User: Which surface of the target, a CENP-V/GFA domain-containing protein from Pseudomonadota, does this nanobody cover?

Target: MNKIKGGCHCGSVAWEFDLPIKTVVKCHCSMCRKLQGSDHSTYVVVPKEQFSLSKGEDSVISYQATEKSYKNFCSTCGTPTHLFNGKHFPEDFVLPLGIIKNYTDELAPQIQVYTSEKPLWSNIHDDVPLFS

Starting binder: QVQLVESGGGMVQPGGSLRLSCAASGFTFKRPRMAWVRRAPGKGPEWVSTISNLGGITYYADSVKGRFTISRDNAKNTLYLQMNSLKPEDTALYYCARVIILILEEGGGEADYWGQGTQVTVSS

Predicted starting complex, target first:
Amino acid sequence: MNKIKGGCHCGSVAWEFDLPIKTVVKCHCSMCRKLQGSDHSTYVVVPKEQFSLSKGEDSVISYQATEKSYKNFCSTCGTPTHLFNGKHFPEDFVLPLGIIKNYTDELAPQIQVYTSEKPLWSNIHDDVPLFS
Amino acid sequence: QVQLVESGGGMVQPGGSLRLSCAASGFTFKRPRMAWVRRAPGKGPEWVSTISNLGGITYYADSVKGRFTISRDNAKNTLYLQMNSLKPEDTALYYCARVIILILEEGGGEADYWGQGTQVTVSS
Repeated sequence: MNKIKGGCHCGSVAWEFDLPIKTVVKCHCSMCRKLQGSDHSTYVVVPKEQFSLSKGEDSVISYQATEKSYKNFCSTCGTPTHLFNGKHFPEDFVLPLGIIKNYTDELAPQIQVYTSEKPLWSNIHDDVPLFS
Repeated sequence: QVQLVESGGGMVQPGGSLRLSCAASGFTFKRPRMAWVRRAPGKGPEWVSTISNLGGITYYADSVKGRFTISRDNAKNTLYLQMNSLKPEDTALYYCARVIILILEEGGGEADYWGQGTQVTVSS
């Protein structure tokens, strides 16, 4: 089976998706940093039709971050599980890379965006295309 | 400095075969998906074929399915296109492209870098 699986820290919410994916993005914008509590966010961009919750639909809370974007997270442990960015990826979920259980090199980051908004001390460590 | 250098083009009669190569340098070749994109005279770019970063998933334009085969050798940093049963409508400048976004339903996407291209001419 080629399904990629992910889930929250406590195990209450789990999902899976099929390969191939649209892209993997490292985002340095201030909103992504705040939504994830990190110096950047890395998301796998997956068409909604390839995605499914395998566990924990009743354990998902949704936060409307902007008119066109929301963050879903586990009600028990707070782990962000699947996000929606209607501005850039209206047909897709954006999934935190860090919660994938069976990582494969096909999920390697492909682009970095909003690099002009990154903290000055934050270093770019790979040679993927950069967009300010 | 990213470089993509295409080779293997030429003149061939209809029904013939060519094998295109693309030598890559200046980046981690196995990281991105790669594509062949062609530009026929008077036409815009057409995404001919795309291959996943590990080579396990491929896409082909309907116009080339069954005739063209994309492959990659990540140890040699080289992308290939085997073109069989060539037709006059395959005449084009063929570019090796580094893919950043796939558009899965159409077999195309967005690329951030192309080489200079290699000319393929199919005429009797």

Reply: It covers a strand and adjoining loop from target Pro20 to Thr23, the stretch from Asp105 to Ile111, and the tail from Asp126 to Phe131. Numbering is sequential along each chain, without an antibody scheme. All structures and outcomes here are computed predictions, and none comes from an experiment. Each variant is compared with the template, meaning the best design so far.

User: Does swapping binder arginine 33 to phenylalanine tend to improve or spoil binding?

Reply: It is predicted to spoil it badly. In CDR1, Arg33 hydrogen bonds to the backbone of target Ile21 and Lys22, and both bonds to and rests against target Gln110. Phenylalanine cannot donate those bonds, which may be why the variant has no reliable placement.

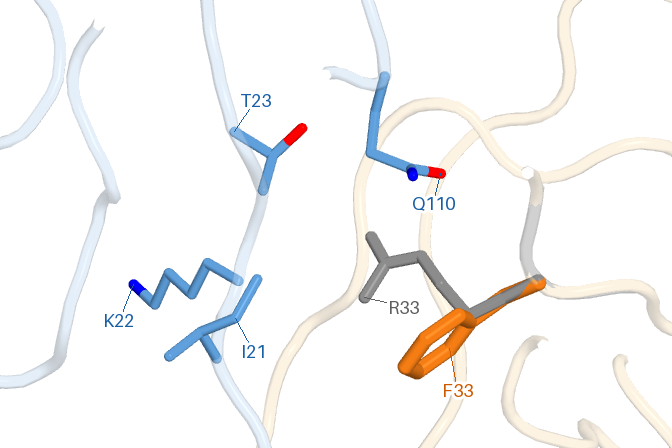
Arginine 33 to phenylalanine, overlaid on the template's pose, with the old side chain gray, the new one orange, and target Ile21, Lys22, Thr23 and Gln110 blue. In every panel, a dashed line is a polar contact in that particular model; the text goes by what most predictions agree on, which may be fewer bonds.

User: Does leucine 102 to alanine make the binder stick better?

Reply: No, predicted binding is worse. Leu102 in CDR3 shares a backbone hydrogen bond with target Lys22, whereas the alanine variant's position is uncertain. Alanine has the same backbone, so a larger side chain may help hold this segment in place.

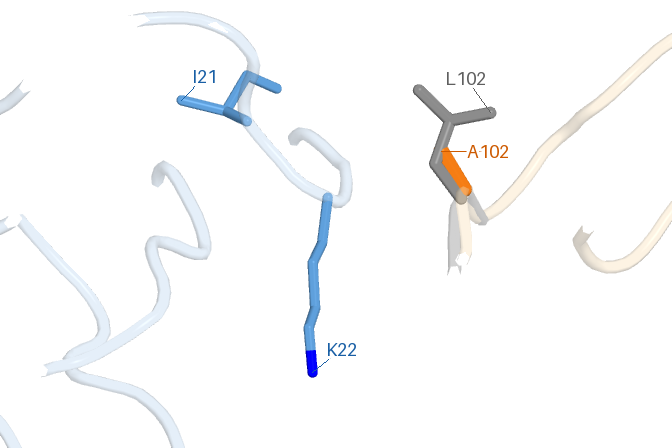
Leucine 102 to alanine, beside target Ile21 and Lys22.

User: Does the arginine 33 to isoleucine variant bind less well than the template?

Reply: Yes, far less well in the prediction, with no dependable docking. Isoleucine is short and nonpolar, so it presumably leaves target Ile21, Lys22 and Gln110 without the hydrogen bonds arginine supplies.

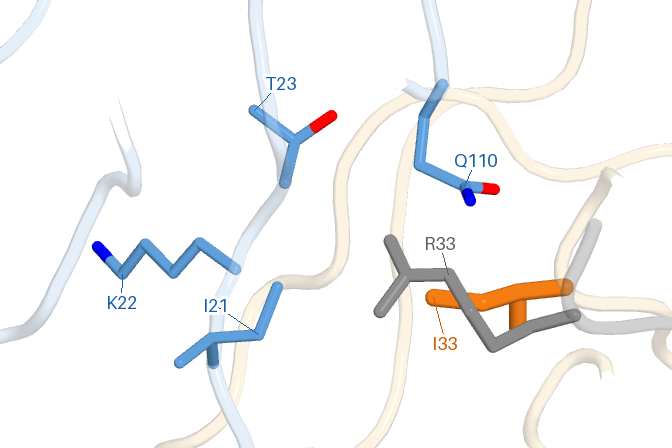
Arginine 33 to isoleucine, near target Ile21, Lys22, Thr23 and Gln110.

User: Will leucine 54 to histidine let the binder engage more strongly?

Reply: No, it is expected to engage much less strongly. Leu54 in CDR2 lies against target Asp105 and Glu106, while the variant finds no convincing fit. A flat, polar ring may suit that surface less well than leucine does.

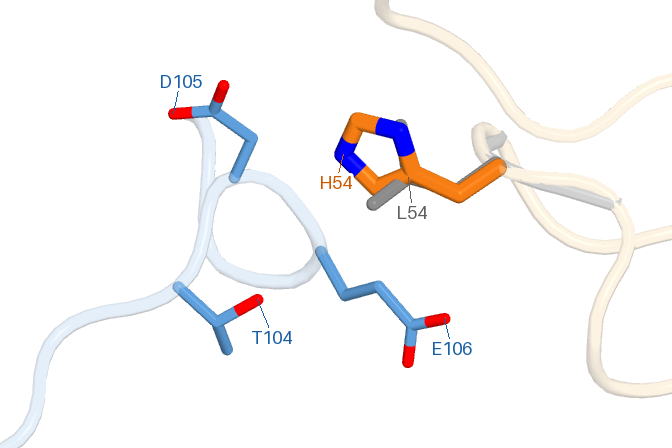
Leucine 54 to histidine, overlaid on the template's pose by target Thr104, Asp105 and Glu106.

User: Is leucine 102 to phenylalanine worth synthesizing for tighter binding?

Reply: Likely so, as predicted binding improves. Phe102 keeps the backbone bond to target Lys22 and adds packing against Pro20, plausibly because aromatic rings stack well on proline. Elsewhere, binder Ser52 gains a hydrogen bond to target Glu106, while binder Arg33 loses target Gln110 and binder Ile57 leaves Pro20. This variant becomes the template.

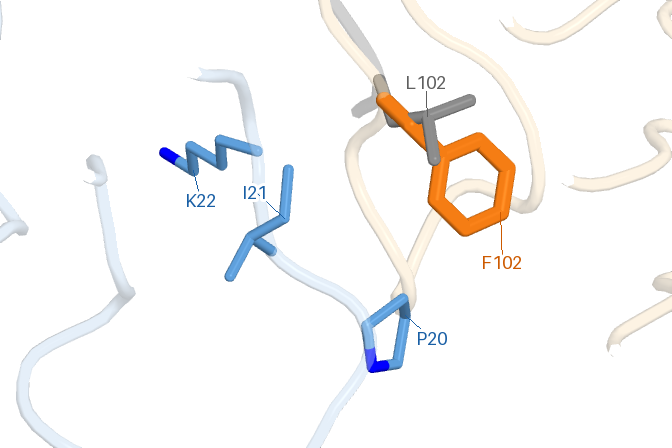
Leucine 102 to phenylalanine, with target Pro20, Ile21 and Lys22.

User: Does isoleucine 103 to leucine help or harm binding?

Reply: It harms modelled binding. Ile103 in CDR3 only grazes target Lys22, and leucine makes fuller contact with it, so the contacts do not explain the decline.

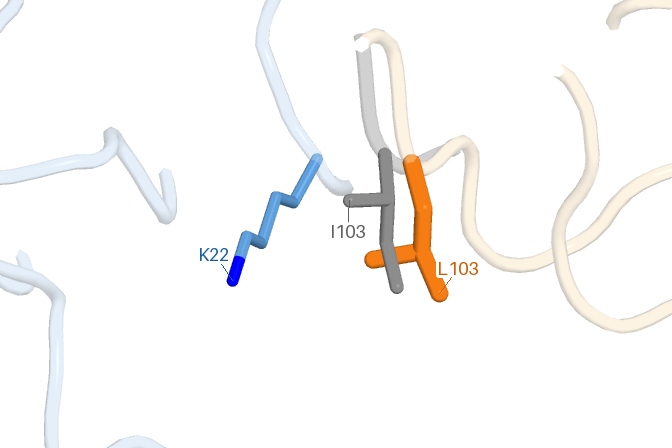
Isoleucine 103 to leucine, beside target Lys22.

User: Does proline 32 to leucine give a better grip?

Reply: Yes, computed binding improves, and the swap joins the template. Pro32 in CDR1 hardly reaches target Gln110, but leucine nestles against both Gln110 and Pro129, probably filling spare room. Binder Arg33 regains its bond to Gln110, although binder Arg31 loses its backbone bond there. The backbone of binder Gly56 also bonds to target Glu106, and binder Ile103 settles against target Lys22.

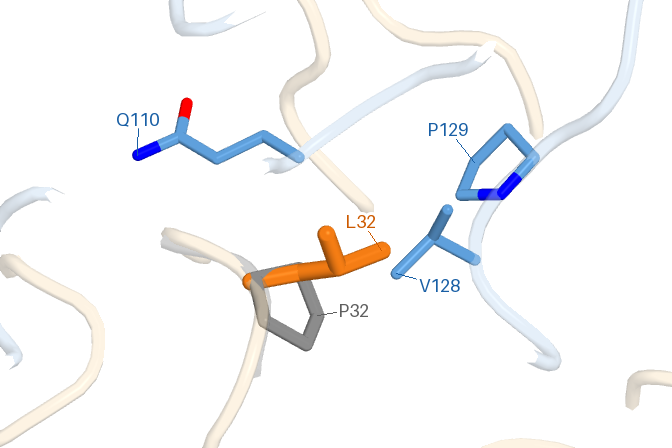
Proline 32 to leucine, near target Gln110, Val128 and Pro129.

User: Is leucine 54 to aspartate a weaker binder than the template?

Reply: Yes, it is predicted to be far weaker, and no trustworthy arrangement emerges. The swap replaces leucine's nonpolar packing with a negative charge next to target Asp105 and Glu106, which probably repel it.

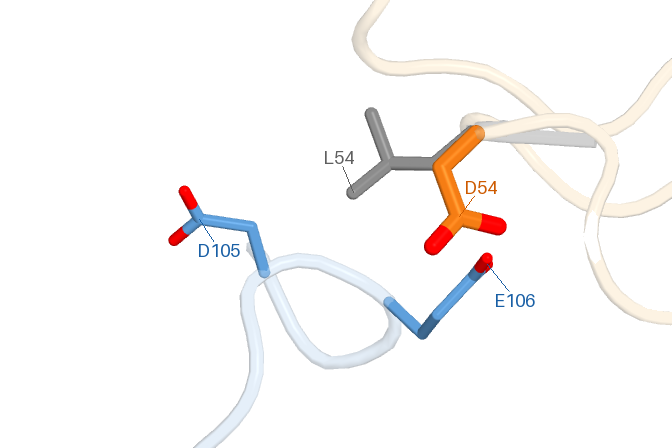
Leucine 54 to aspartate, overlaid on the template's pose by target Asp105 and Glu106.

User: Will arginine 33 to tyrosine strengthen the interaction?

Reply: No, it is expected to weaken it. Tyr33 bonds to the backbone of target Glu106, and meets target Gln110 through packing and its own backbone. Binder Arg31 regains its backbone bond to Gln110 but leaves target Ala108, and binder Asp112 leaves target Pro129. The new contacts apparently cannot replace arginine's bonds to target Ile21 and Lys22.

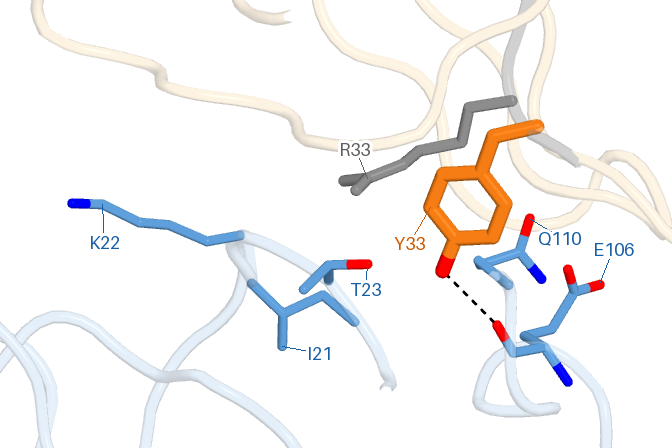
Arginine 33 to tyrosine, among target Ile21, Lys22, Glu106 and Gln110.

User: If I want higher affinity, is arginine 31 to isoleucine worth making?

Reply: No, its predicted affinity is lower. Arg31 in CDR1 rests on target Ala108 and Val128, bonds to the Pro109 backbone and forms a salt bridge with Asp126. Isoleucine offers only a backbone bond to target Gln110, and binder Arg33 gains one too. The lost reach and charge near the acidic tail probably outweigh both.

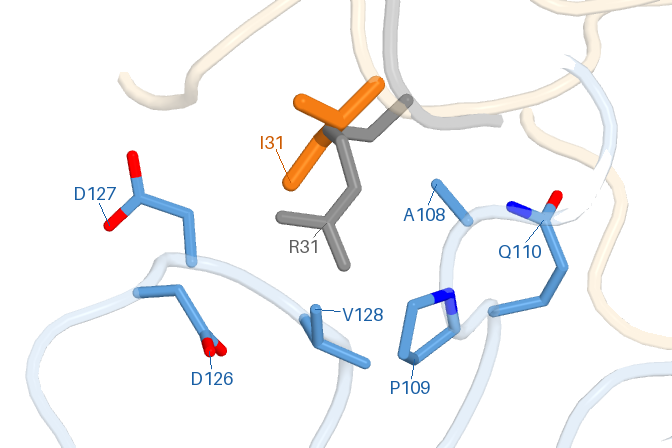
Arginine 31 to isoleucine, with target Ala108 to Gln110 and Asp126 to Val128.

User: Does isoleucine 101 to serine improve or spoil binding?

Reply: The prediction is that it spoils it. Ile101 in CDR3 leans on target Thr23, whereas the small, polar serine merely brushes Lys22 and Thr23, suggesting that nonpolar bulk matters here. Binder Arg31 and Asp112 also lose their respective contacts with target Ala108 and Pro129.

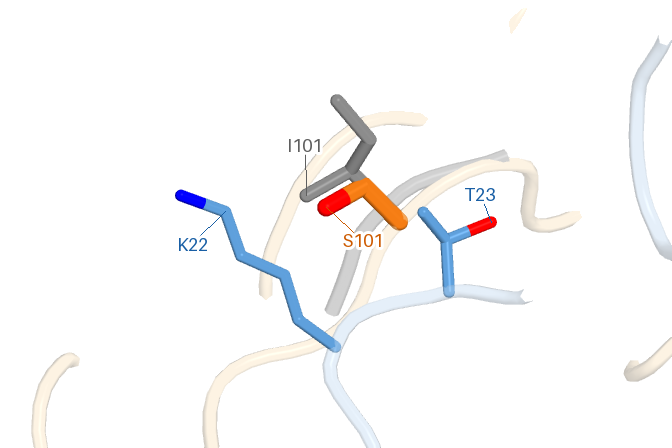
Isoleucine 101 to serine, beside target Lys22 and Thr23.

User: Does leucine 104 to histidine make the nanobody hold on better?

Reply: No, modelled binding is much worse. Either residue at this CDR3 position touches target Pro20, but binder Arg33 loses its bond to target Gln110, and binder Asp112 parts from target Pro129. These changes hardly explain so large a drop, though proline may favor the less polar neighbor.

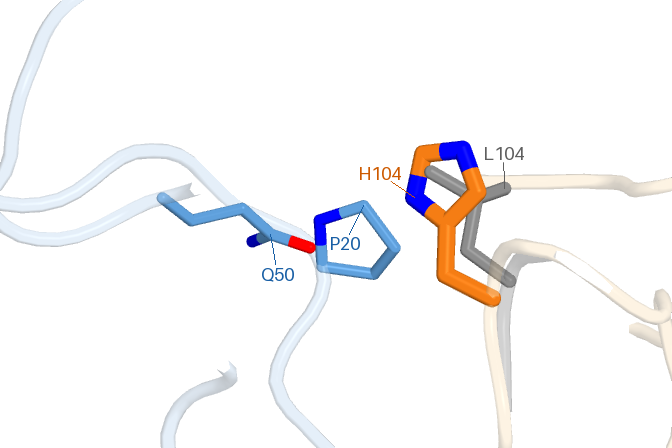
Leucine 104 to histidine, near target Pro20 and Gln50.

User: Does glycine 56 to isoleucine bind less well than the template?

Reply: No, it is predicted to bind better, and it becomes the template. Gly56 in CDR2 makes a backbone hydrogen bond to target Glu106, and isoleucine packs against that residue instead. Glutamate has a nonpolar stem beneath its charged tip, and covering it may be worth more than the bond.

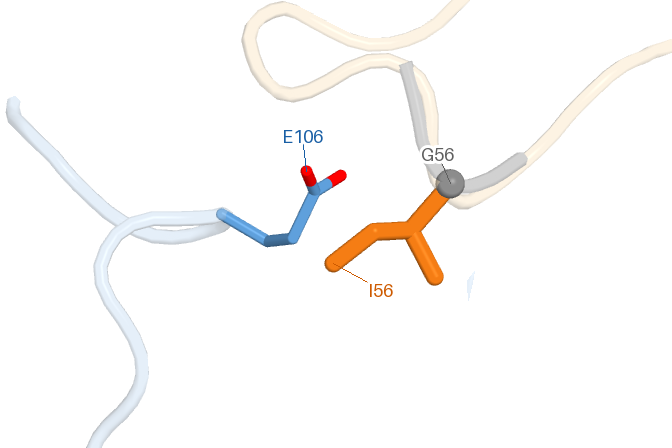
Glycine 56 to isoleucine, beside target Glu106.

User: Will isoleucine 100 to tryptophan engage the target more strongly?

Reply: No, far less strongly, as computed. Ile100 in CDR3 sits against target Ile111 and Pro129, with a backbone bond to Thr23. Tryptophan keeps that bond and Ile111 but trades Pro129 for target Phe131, while binder Arg31 leaves target Ala108. The large ring system may be too bulky to seat well.

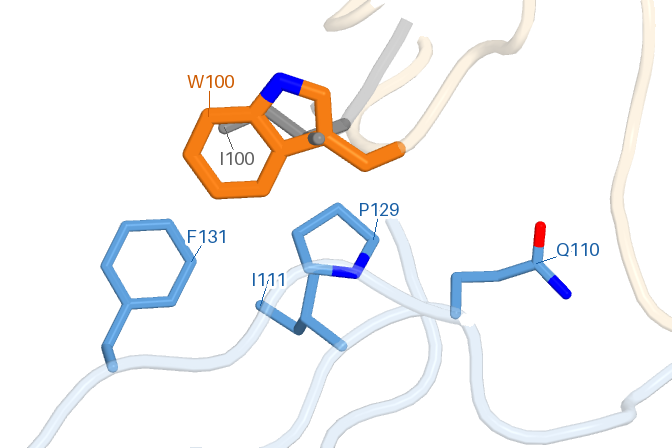
Isoleucine 100 to tryptophan, among target Gln110, Ile111, Pro129 and Phe131.

User: Would arginine 98 to serine be worth synthesizing as a tighter binder?

Reply: No, it is expected to bind far worse. Arg98, at the base of CDR3, contacts target Pro129, and the serine variant cannot be placed reliably. That contact seems too modest to explain the loss, so arginine may also support the loop's shape.

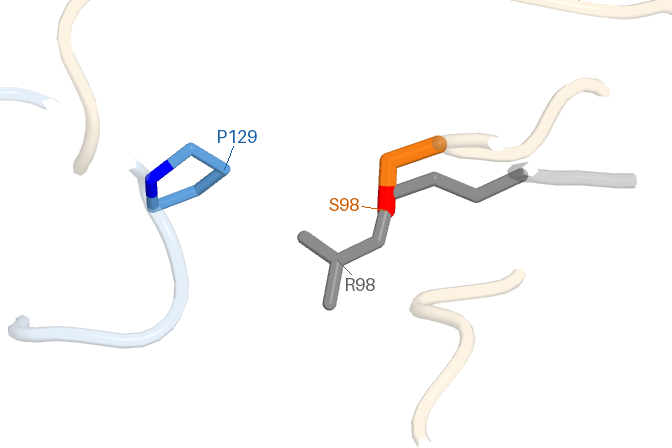
Arginine 98 to serine, near target Pro129.

User: Does arginine 33 to leucine raise or lower affinity?

Reply: It lowers predicted affinity sharply and leaves the binding mode unresolved. Leucine's side chain cannot bond to target Gln110 or the backbone of Ile21 and Lys22, which again suggests that arginine's polar tip matters.

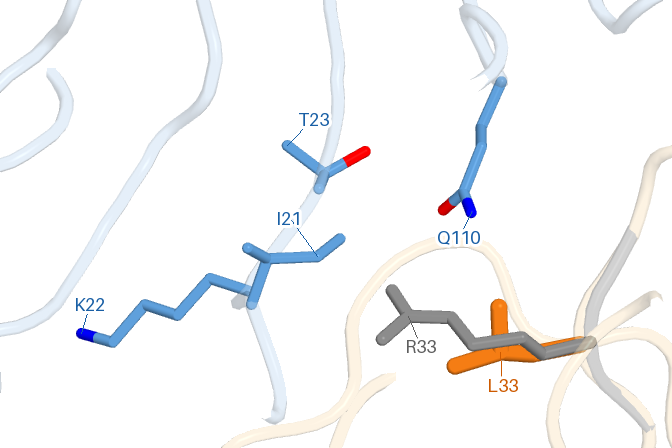
Arginine 33 to leucine, overlaid on the template's pose by target Ile21, Lys22, Thr23 and Gln110.

User: Does leucine 32 to phenylalanine make the binder stick better?

Reply: Yes, modelled binding improves, and the swap is carried forward. Like leucine, Phe32 lies against target Gln110 and Pro129, and its broad ring may cover them more fully. Binder Asn53 gains packing with target Asp105, although binder Arg33 gives up its bond to Gln110 and binder Arg98 its contact with Pro129.

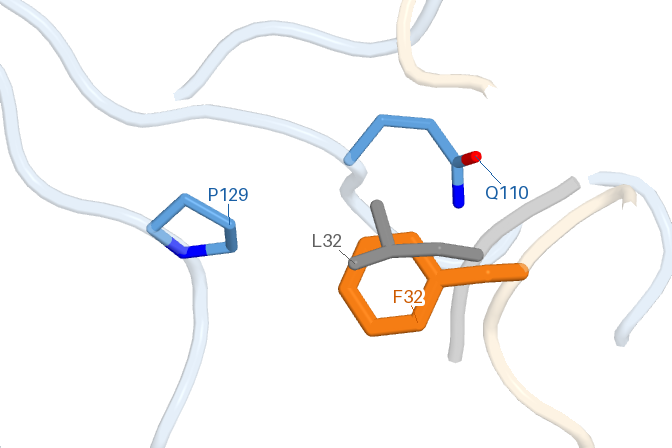
Leucine 32 to phenylalanine, with target Gln110 and Pro129.

User: Does asparagine 53 to arginine bind less well than this template?

Reply: Yes, far less well by prediction. Asn53 in CDR2 bonds to the backbone of target Asp105 and fits against Asp105 and Glu106. The arginine variant has no credible docked position, so despite its complementary charge, the side chain may be too long.

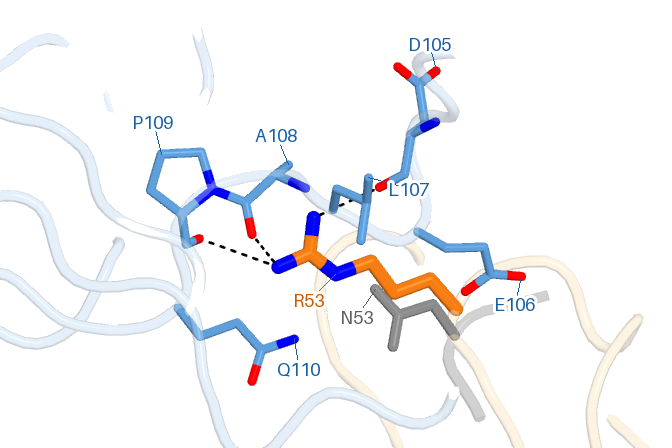
Asparagine 53 to arginine, along target Asp105 to Gln110.

User: Which design ranks best overall?

Reply: The one combining proline 32 to phenylalanine, glycine 56 to isoleucine and leucine 102 to phenylalanine. It is predicted to bind far better than the start, with a confidently modelled interface.

Its sequence: QVQLVESGGGMVQPGGSLRLSCAASGFTFKRFRMAWVRRAPGKGPEWVSTISNLGIITYYADSVKGRFTISRDNAKNTLYLQMNSLKPEDTALYYCARVIIFILEEGGGEADYWGQGTQVTVSS

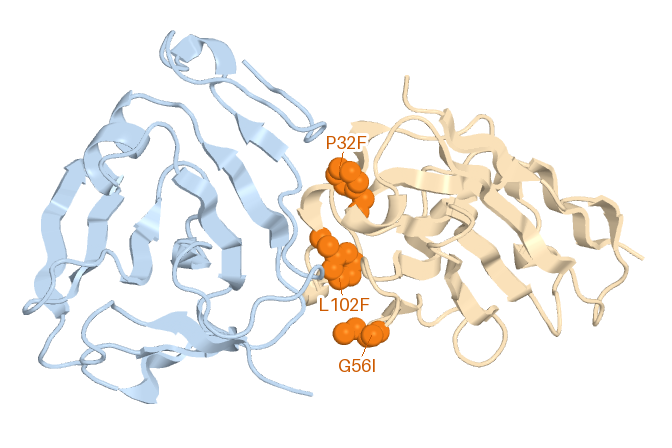
The whole final complex, with the target pale blue, the binder pale orange and the side chains that differ from the start as orange spheres.

User: What does this target want from a binder?

Reply: The predictions favor aromatic rings against its prolines, with binder Phe32 on target Pro129 and binder Phe102 on target Pro20. Over target Asp105 and Glu106, they favor a compact hydrogen bonding residue at binder position 53 and aliphatic side chains at 54 and 56. In CDR3, they prefer isoleucine at 100, 101 and 103 and leucine at 104, with backbone bonds to target Lys22 and Thr23.

They also favor keeping binder Arg33 for the backbone of target Ile21 and Lys22, binder Arg31 for the acidic tail, where its salt bridge ends up on target Asp127, and binder Arg98, perhaps for loop support. They argue against nonpolar or aromatic residues at binder position 33, histidine at 54 or 104, aspartate at 54, much bulkier side chains at 53 or 100, and small ones at 98, 101 or 102.